A serine at the start of a helix is the signature residue of acyl carrier proteins, the place where they receive their phosphopantetheine arm. The target here was one such protein from Bacillales, and the binder was an antibody Fv.

Target sequence: MSTLEAYNMAFRNGLELEDDVVLEEMKLGESTEWDSIGHMTLIAEIEDAFDVYIDSDEMTEFHSYQSGIALLQRLGVDIQS

Starting binder: VH: EVKLLESGPGLVQPSQTLSLTCTVSGFSLTDYLVSWVRQPPGKGLEWIAAISSGGIKAYNSALKSRLSINRDTSKSQVFLKMNSLQTEDTAIYFCTRSFGMDPFSYWGPGTMVTVSS VL: DIQMTQSPPSLSASLGDKVTITCQASQDISDFLAWYQQKPGKAPRQLIRYASELALGTPSRFSGSGSGRDFSFSISNVASEDIASYYCLQGFPPFTFGAGTKLEIK

Predicted structure:
């Protein structure tokens, strides 16, 4: 499984998404599926999938599909297809 | 028009299980997060449980072992159960709606629950 | 859990005063903080969301500011209808309220 596939799986599992949701367009607080509880679950899925720890400052930084990739890159996880 | 309405037993005895229902209208439960918040008489507000738009559940850490939240999206109802009631659980219980990171923007009128012998 | 320290616990004001209530979060919560007014016997009403944005129908004499850990809520030109308890709430589950501030008018 590629790191991109694992990242997408974390989104679909963490937010309990249907297969037809376009992940790249999702934003915290704009997408109905991405509410505050979903956010905490998504963070937990990401931490588990990539064996990283995301602190409180970093949780607020992760507000879109793209910003999550950028955060993981800073934490030493390169997201590749 | 967005509405939330709580219903419950009013008076319950210690050690029994509390069952509360929040009936909503004007929105779909699959689009919004719904929470339960309580307020003991003369005291502050305490969040106790929530269910996300996707059905993900969260609980107040101190109460988690006694709580269960569920919903029936086809009936527009959210249910709260609280086991092992004590007199300290006497409170007004409110249900509320949130969207995204904007918490508790709509509230029901609350229902009083008294736990007494 | 994120603790919210709200002060003062009570305040007494004259009509027309400006009053300020503060909340401090135990960790950075960005601008994910809301302020609520609760009149006796009523459900809370959201006045401010995202730390500084007025909720629909909130009079402009109410304001909020802050980001990160330190937040303020102010009422300019206090009126008799402002007699209430006021609460902050941080928006990261598990949700936590400040302990509240009771406003009285002399």
């Amino acid at each position: 499984m590629s790191t991109l596939e694992a990242y997408n799986m974390a989104f679909r599992n963490g937010l309990e998404l249907e297969d037809d949701v376009v992940l790249e367009e999702m934003k915290l607080g704009e997408s109905t599926e991405w509410d505050s509880i979903g956010h905490m679950t998504l963070i937990a899925e990401i931490e588990d999938a990539f064996d990283v720890y995301i602190d409180s400052d970093e949780m607020t930084e992760f507000h879109s599909y793209q910003s999550g990739i950028a955060l993981l890159q800073r934490l030493g996880v390169d997201i590749q297809s | 028009e967005v509405k939330l309405l709580e219903s419950g037993p009013g008076l319950v005895q210690p050690s029994q299980t509390l069952s509360l229902t929040c009936t909503v209208s004007g929105f779909s439960l699959t689009d919004y997060l719904v929470s339960w918040v309580r307020q003991p008489p003369g005291k502050g507000l305490e969040w106790i449980a929530a269910i996300s738009s996707g059905g993900i559940k969260a609980y107040n850490s101190a109460l988690k072992s006694r709580l269960s939240i569920n919903r029936d999206t086809s009936k527009s109802q959210v249910f709260l159960k609280m086991n092992s009631l004590q007199t300290e659980d006497t409170a007004i219980y409110f249900c509320t709606r949130s969207f995204g990171m904007d918490p508790f923007s709509y509230w029901g009128p609350g229902t009083m629950v008294t736990v007494s012998s | 859990d994120i603790q919210m320290t709200q002060s003062p616990p009570s305040l007494s004001a004259s009509l027309g005063d400006k009053v300020t209530i503060t909340c401090q979060a135990s960790q950075d919560i960005s601008d994910f903080l809301a302020w609520y007014q609760q009149k006796p016997g009523k459900a809370p009403r959201q006045l401010i969301r995202y730390a500084s944005e007025l909720a629909l129908g909130t009079p402009s004499r109410f304001s909020g500011s802050g980001s990160g850990r330190d937040f303020s809520f102010s009422i300019s030109n206090v009126a008799s209808e402002d007699i209430a308890s006021y609460y902050c709430l941080q928006g990261f589950p598990p949700f936590t309220f400040g302990a509240g501030t009771k406003l009285e008018i002399k």

Binder residues are marked HC (heavy chain) or LC (light chain), and unmarked residues belong to the target. Numbering runs sequentially along each chain. All structures and outcomes were predicted in silico, and none was measured.

The serine, Ser36, began in contact with the third loop of each antibody chain. Several binder residues surrounded its hydrophobic neighbour Ile37, while the heavy chain reached Thr32 and the light chain Thr60. The starting design served as the first running best.

## Candidate 1: HC 53 and 99

With leucine in place of HC Ser53 and valine in place of HC Phe99, the binder was predicted to fall far short of the running best. The serine had hydrogen-bonded to Asp35 and the Thr32 backbone, and the ring had rested on Thr32. No reliable pose emerged, so the loss could not be traced to either mutation.

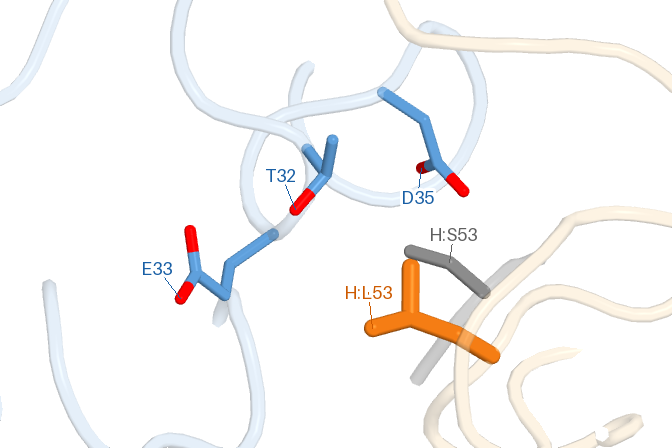
Leucine in place of HC Ser53 near Thr32 and Asp35, with the old side chain gray, the new one orange and target residues blue. Here and below, any dashes link polar atoms that lie close in one sampled model; the text counts only contacts that most of the models share.

## Candidate 2: HC 50, 99 and 100

Valine in place of HC Ala50, leucine in place of HC Phe99 and tyrosine in place of HC Gly100 probably impaired binding severely. The complex could not be modelled with confidence. The glycine had shared a backbone hydrogen bond with Ser36, a close approach that may leave little room for a side chain.

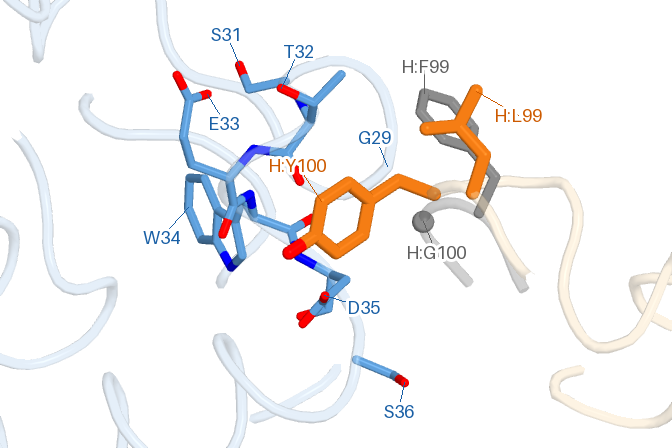
Tyrosine at HC 100 and leucine at HC 99, laid onto the earlier pose near Thr32, Asp35 and Ser36.

## Candidate 3: LC 29 and 32

Given valine in place of LC Ile29 and tyrosine in place of LC Phe32, the complex was expected to form more readily. Neither original residue had touched the target consistently, nor did the valine. The tyrosine grazed Leu28 and Thr60, and HC Phe99 gained packing on Gly29 and Glu30, suggesting a better-seated interface. Both mutations entered the running best.

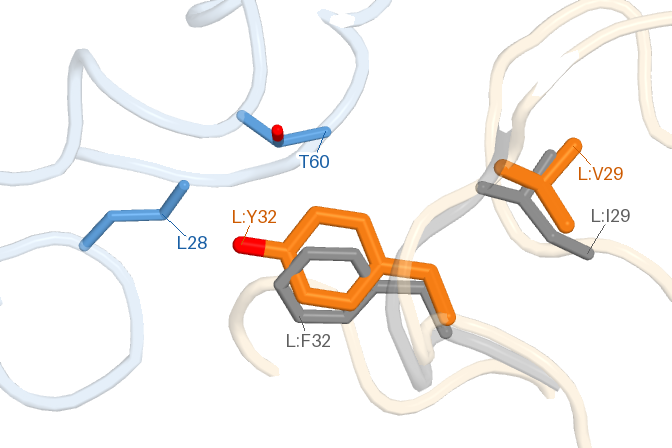
Tyrosine at LC 32 and valine at LC 29, with Leu28 and Thr60.

## Candidate 4: LC 93

The variant with alanine in place of LC Pro93 was predicted to bind more strongly than the running best. Alanine kept the packing on Ser36 and Ile37 but gave up Met40. HC Gly100 gained another hydrogen bond to Ser36, while HC Ser53 lost its bonds to Asp35. Removing the rigid ring perhaps let the loops settle around Ser36. The alanine was carried forward.

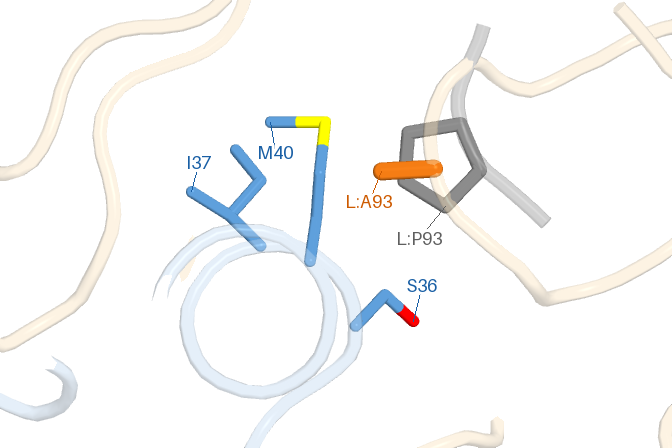
Alanine in place of LC Pro93, beside Ser36, Ile37 and Met40.

## Candidate 5: LC 32, 91 and 94

Proline in place of LC Tyr32, leucine in place of LC Gly91 and asparagine in place of LC Pro94 left the binder far behind the running best in predicted binding. The tyrosine had packed on Leu28, the glycine backbone had bonded to Ser36, and the original proline had brushed Met40. Without a dependable pose, the cause stayed uncertain.

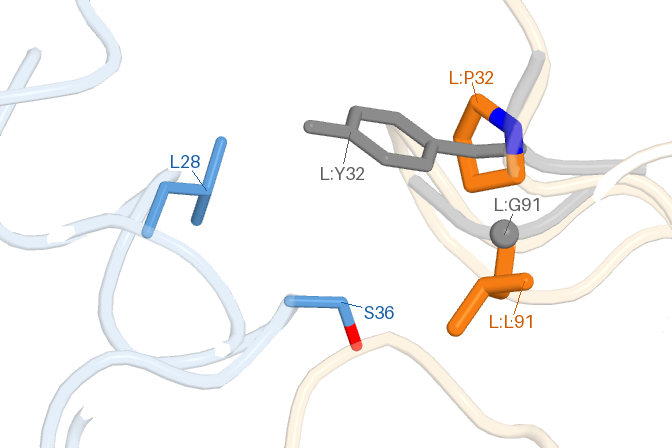
Leucine at LC 91 and proline at LC 32, with Leu28 and Ser36.

## Candidate 6: HC 99

Tyrosine in place of HC Phe99 probably made no difference to binding. Phenylalanine had only skimmed Gly29, Glu30 and Thr32, whereas tyrosine packed on Thr32 and hydrogen-bonded to it and to the Glu30 backbone. Such bonds may merely replace those made with water. The mutation was not adopted here.

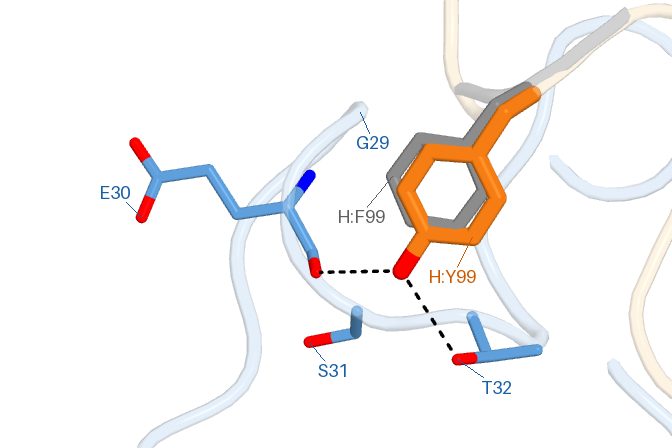
Tyrosine in place of HC Phe99, beside the stretch from Gly29 to Thr32.

## Candidate 7: HC 58 and LC 32

With serine in place of HC Ala58 and valine in place of LC Tyr32, the complex was expected to form far less readily. Serine still met Ile37, but brought a polar group to a hydrophobic partner. Valine no longer reached Leu28, and hydrogen bonds from HC Gly100 to Ser36 and LC Asp28 to Thr60 were lost. Either mutation could have been responsible.

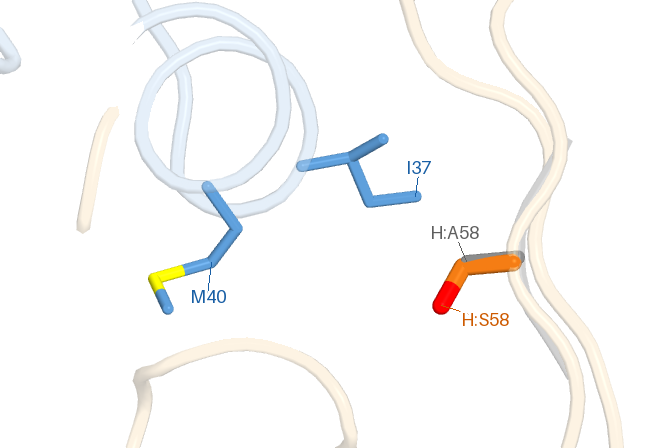
Serine in place of HC Ala58, near Ile37 and Met40.

## Candidate 8: HC 56

The variant with leucine in place of HC Ile56 was predicted to bind about as strongly as the running best. It kept Glu16 and traded Leu15 and Ile37 for Thr41, apparently an even exchange between similar hydrophobic side chains. Isoleucine stayed.

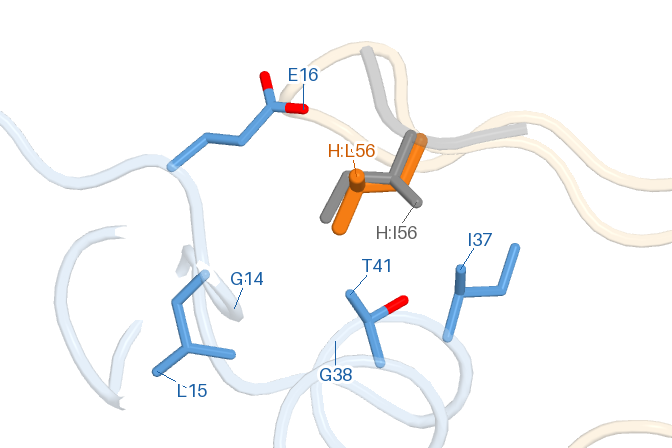
Leucine in place of HC Ile56, among Leu15, Glu16, Ile37 and Thr41.

## Candidate 9: LC 28 and 91

Carrying leucine in place of LC Asp28 and serine in place of LC Gly91, the binder badly underperformed the running best in predicted binding. Leucine removed a like-charge pairing with Asp57, but also the hydrogen bond and packing with Thr60. Serine preserved the backbone bond to Ser36, yet HC Gly100 lost its own bonds there. Relieving the repulsion apparently could not offset these losses.

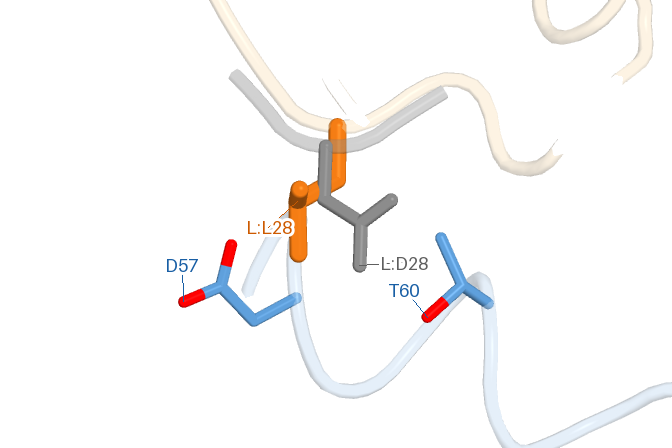
Leucine in place of LC Asp28, near Asp57 and Thr60.

## Candidate 10: HC 52 and LC 92

Phenylalanine in place of HC Ser52, together with isoleucine in place of LC Phe92, probably weakened binding greatly. The small serine had sat against Ile37, and the original ring had spanned His39, Met59 and Thr60. Crowding at one site and lost coverage at the other were both plausible, but no trustworthy pose was available to distinguish them.

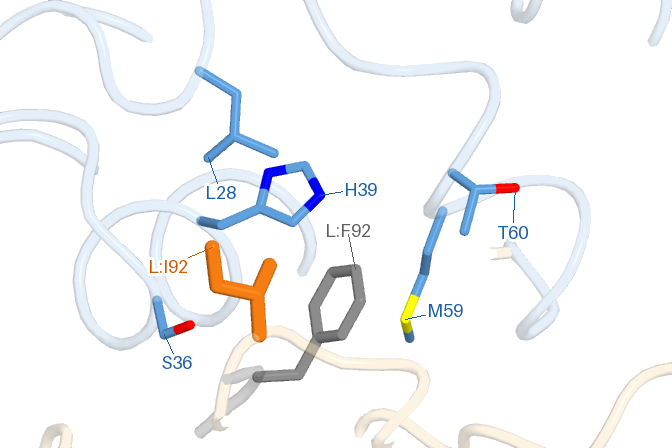
Isoleucine in place of LC Phe92, near His39, Met59 and Thr60.

## Candidate 11: HC 56 and 100, LC 93

With leucine in place of HC Ile56, lysine in place of HC Gly100 and proline in place of LC Ala93, the complex was expected to form much less readily. Lysine reached Gly29 and Glu30, but the bonds from HC 100 and LC Gly91 to Ser36 disappeared. Leucine alone had been neutral, so suspicion fell on the lysine and on the proline, which regained Met40 but reversed an earlier improvement.

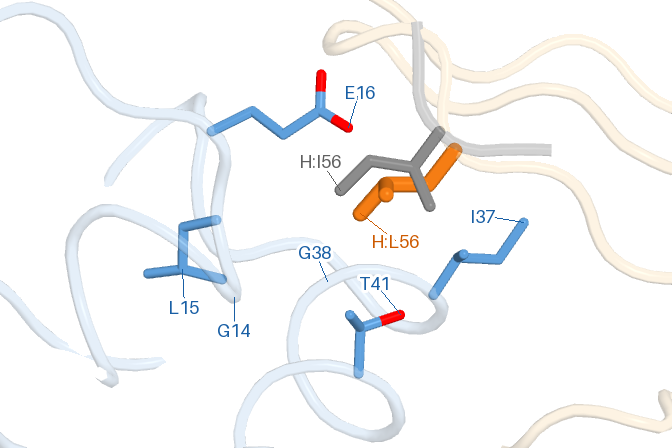
Leucine in place of HC Ile56, with Glu16, Ile37 and Thr41.

## Candidate 12: HC 54 and 99, LC 27

The variant with alanine in place of HC Gly54, tyrosine in place of HC Phe99 and serine in place of LC Gln27 was predicted to bind more strongly than the running best. Alanine's methyl firmed up a faint contact with Glu16, tyrosine bonded to the Thr32 backbone, and serine kept the contact with Ser56. LC Asp28 exchanged its like-charge encounter with Asp57 for a backbone hydrogen bond. Tyrosine alone had been neutral, so the gain probably needed at least one of its companions. All three were carried forward.

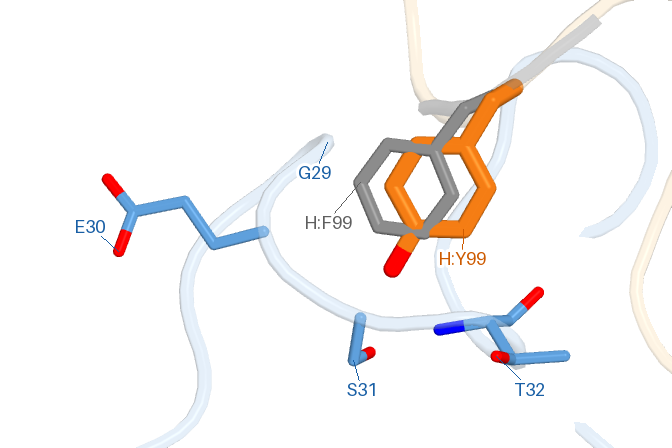
Tyrosine in place of HC Phe99, near Glu30 and Thr32.

## Candidate 13: HC 30

With serine in place of HC Thr30, the binder matched the running best in predicted binding. Both residues only grazed Thr32, so the missing methyl presumably had little to do. Threonine was retained.

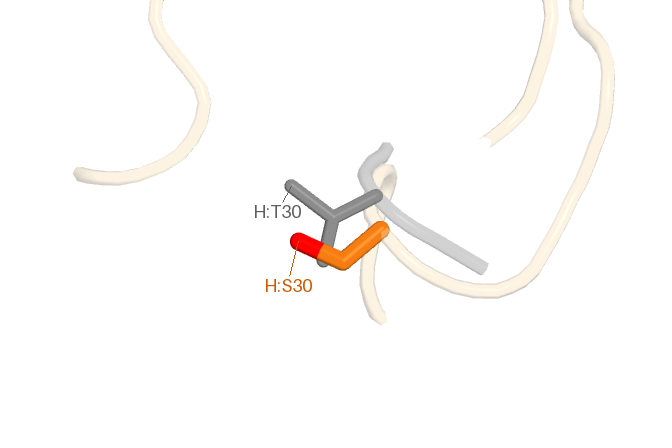
Serine in place of HC Thr30, with no target residue close enough to draw.

## Candidate 14: LC 95

Tyrosine in place of LC Phe95 probably left binding unchanged. Either ring packed on Ser36, and the added hydroxyl found no hydrogen-bond partner on the target. LC Ala93 gained a backbone bond to Ser36 but lost Met40. Phenylalanine remained.

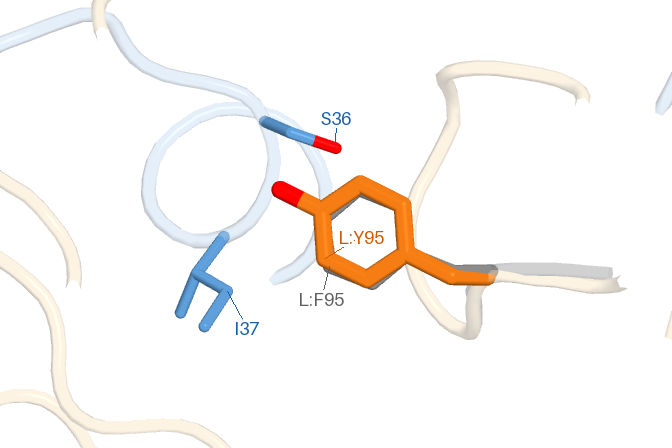
Tyrosine in place of LC Phe95, beside Ser36 and Ile37.

## Candidate 15: HC 99 and 100, LC 28

Given asparagine in place of HC Tyr99, tyrosine in place of HC Gly100 and asparagine in place of LC Asp28, the complex was expected to form far less readily. HC 99 lost its hold on Thr32. The new tyrosine lay on Gly29, Ser31 and Thr32, but the backbone bond to Ser36 was gone. LC Asn28 still engaged Asp57 and Thr60, which made the heavy-chain mutations the likelier cause.

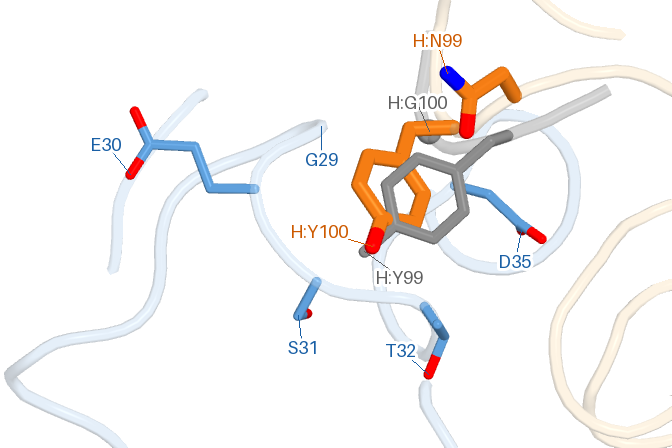
Tyrosine at HC 100 and asparagine at HC 99, near Gly29, Ser31 and Thr32.

## Candidate 16: LC 30

The variant with alanine in place of LC Ser30 was predicted to bind about as strongly as the running best. Both small residues packed on Thr60, suggesting that the hydroxyl was dispensable. The mutation was not kept.

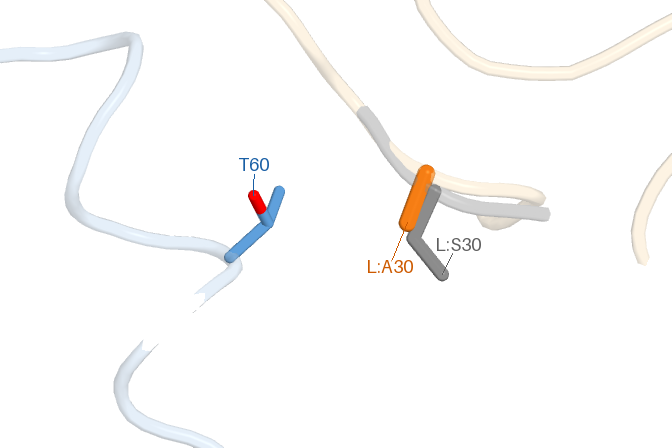
Alanine in place of LC Ser30, beside Thr60.

## Candidate 17: HC 33 and 53

With phenylalanine in place of HC Leu33 and methionine in place of HC Ser53, the binder drew level with the running best in predicted binding. The ring extended the packing from Ile37 to Asp35 and Ser36, while methionine replaced a hydrogen bond to Thr32 with packing. HC 53 therefore did not have to be small or polar, at least in this pairing. Neither mutation was adopted.

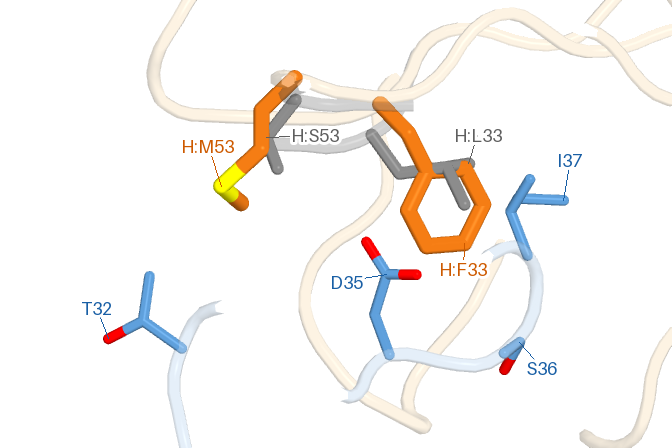
Phenylalanine at HC 33 and methionine at HC 53, near Thr32, Asp35, Ser36 and Ile37.

## Candidate 18: HC 33, 56 and 99

Isoleucine in place of HC Leu33, leucine in place of HC Ile56 and phenylalanine in place of HC Tyr99 probably had no net effect on binding. Isoleucine kept Ile37 and added Asp35, leucine shifted from Ile37 to Thr41, and phenylalanine let go of Thr32. The result again suggested that the tyrosine's hydrogen bond was optional. The running best stood.

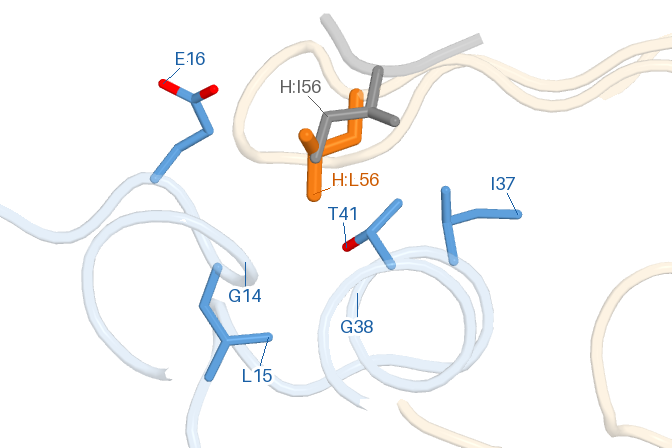
Leucine in place of HC Ile56, near Glu16, Ile37 and Thr41.

## What the target wanted

Candidate 12 was the best overall, with a confidently modelled interface and far better predicted binding than the start. It had accumulated HC Ala54 and Tyr99, and LC Ser27, Val29, Tyr32 and Ala93.

Final binder: VH: EVKLLESGPGLVQPSQTLSLTCTVSGFSLTDYLVSWVRQPPGKGLEWIAAISSAGIKAYNSALKSRLSINRDTSKSQVFLKMNSLQTEDTAIYFCTRSYGMDPFSYWGPGTMVTVSS VL: DIQMTQSPPSLSASLGDKVTITCQASSDVSDYLAWYQQKPGKAPRQLIRYASELALGTPSRFSGSGSGRDFSFSISNVASEDIASYYCLQGFAPFTFGAGTKLEIK

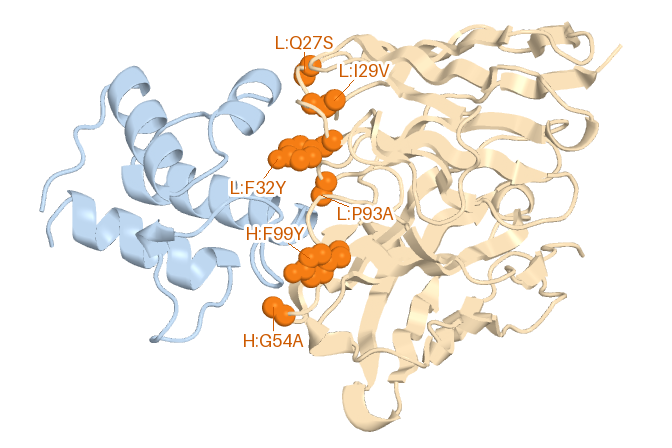
The final complex, with the target pale blue, the binder pale orange and side chains that differ from the start as orange spheres.

The predictions favored small residues around Ser36: glycines at HC 100 and LC 91, bonding through their backbones, and alanine over proline at LC 93. HC Met101 and LC Phe95 packed alongside. Ile37 suited a largely hydrophobic enclosure, with bulkier residues at HC 33 and 56 and small ones at HC 50, 52 and 58.

On the flanks, the predictions favored aromatic rings: phenylalanine or tyrosine at HC 99 near Thr32, tyrosine at LC 32 against Leu28, and phenylalanine at LC 92 across His39, Met59 and Thr60. LC Asp28 supplied a hydrogen bond to Thr60, while HC 30 and LC 30 tolerated conservative changes.

The changes to avoid were adding a side chain at either central glycine and replacing a flanking ring with a non-aromatic residue. Every candidate that did so was predicted to bind far worse, although each carried several mutations, so no single position was proved essential.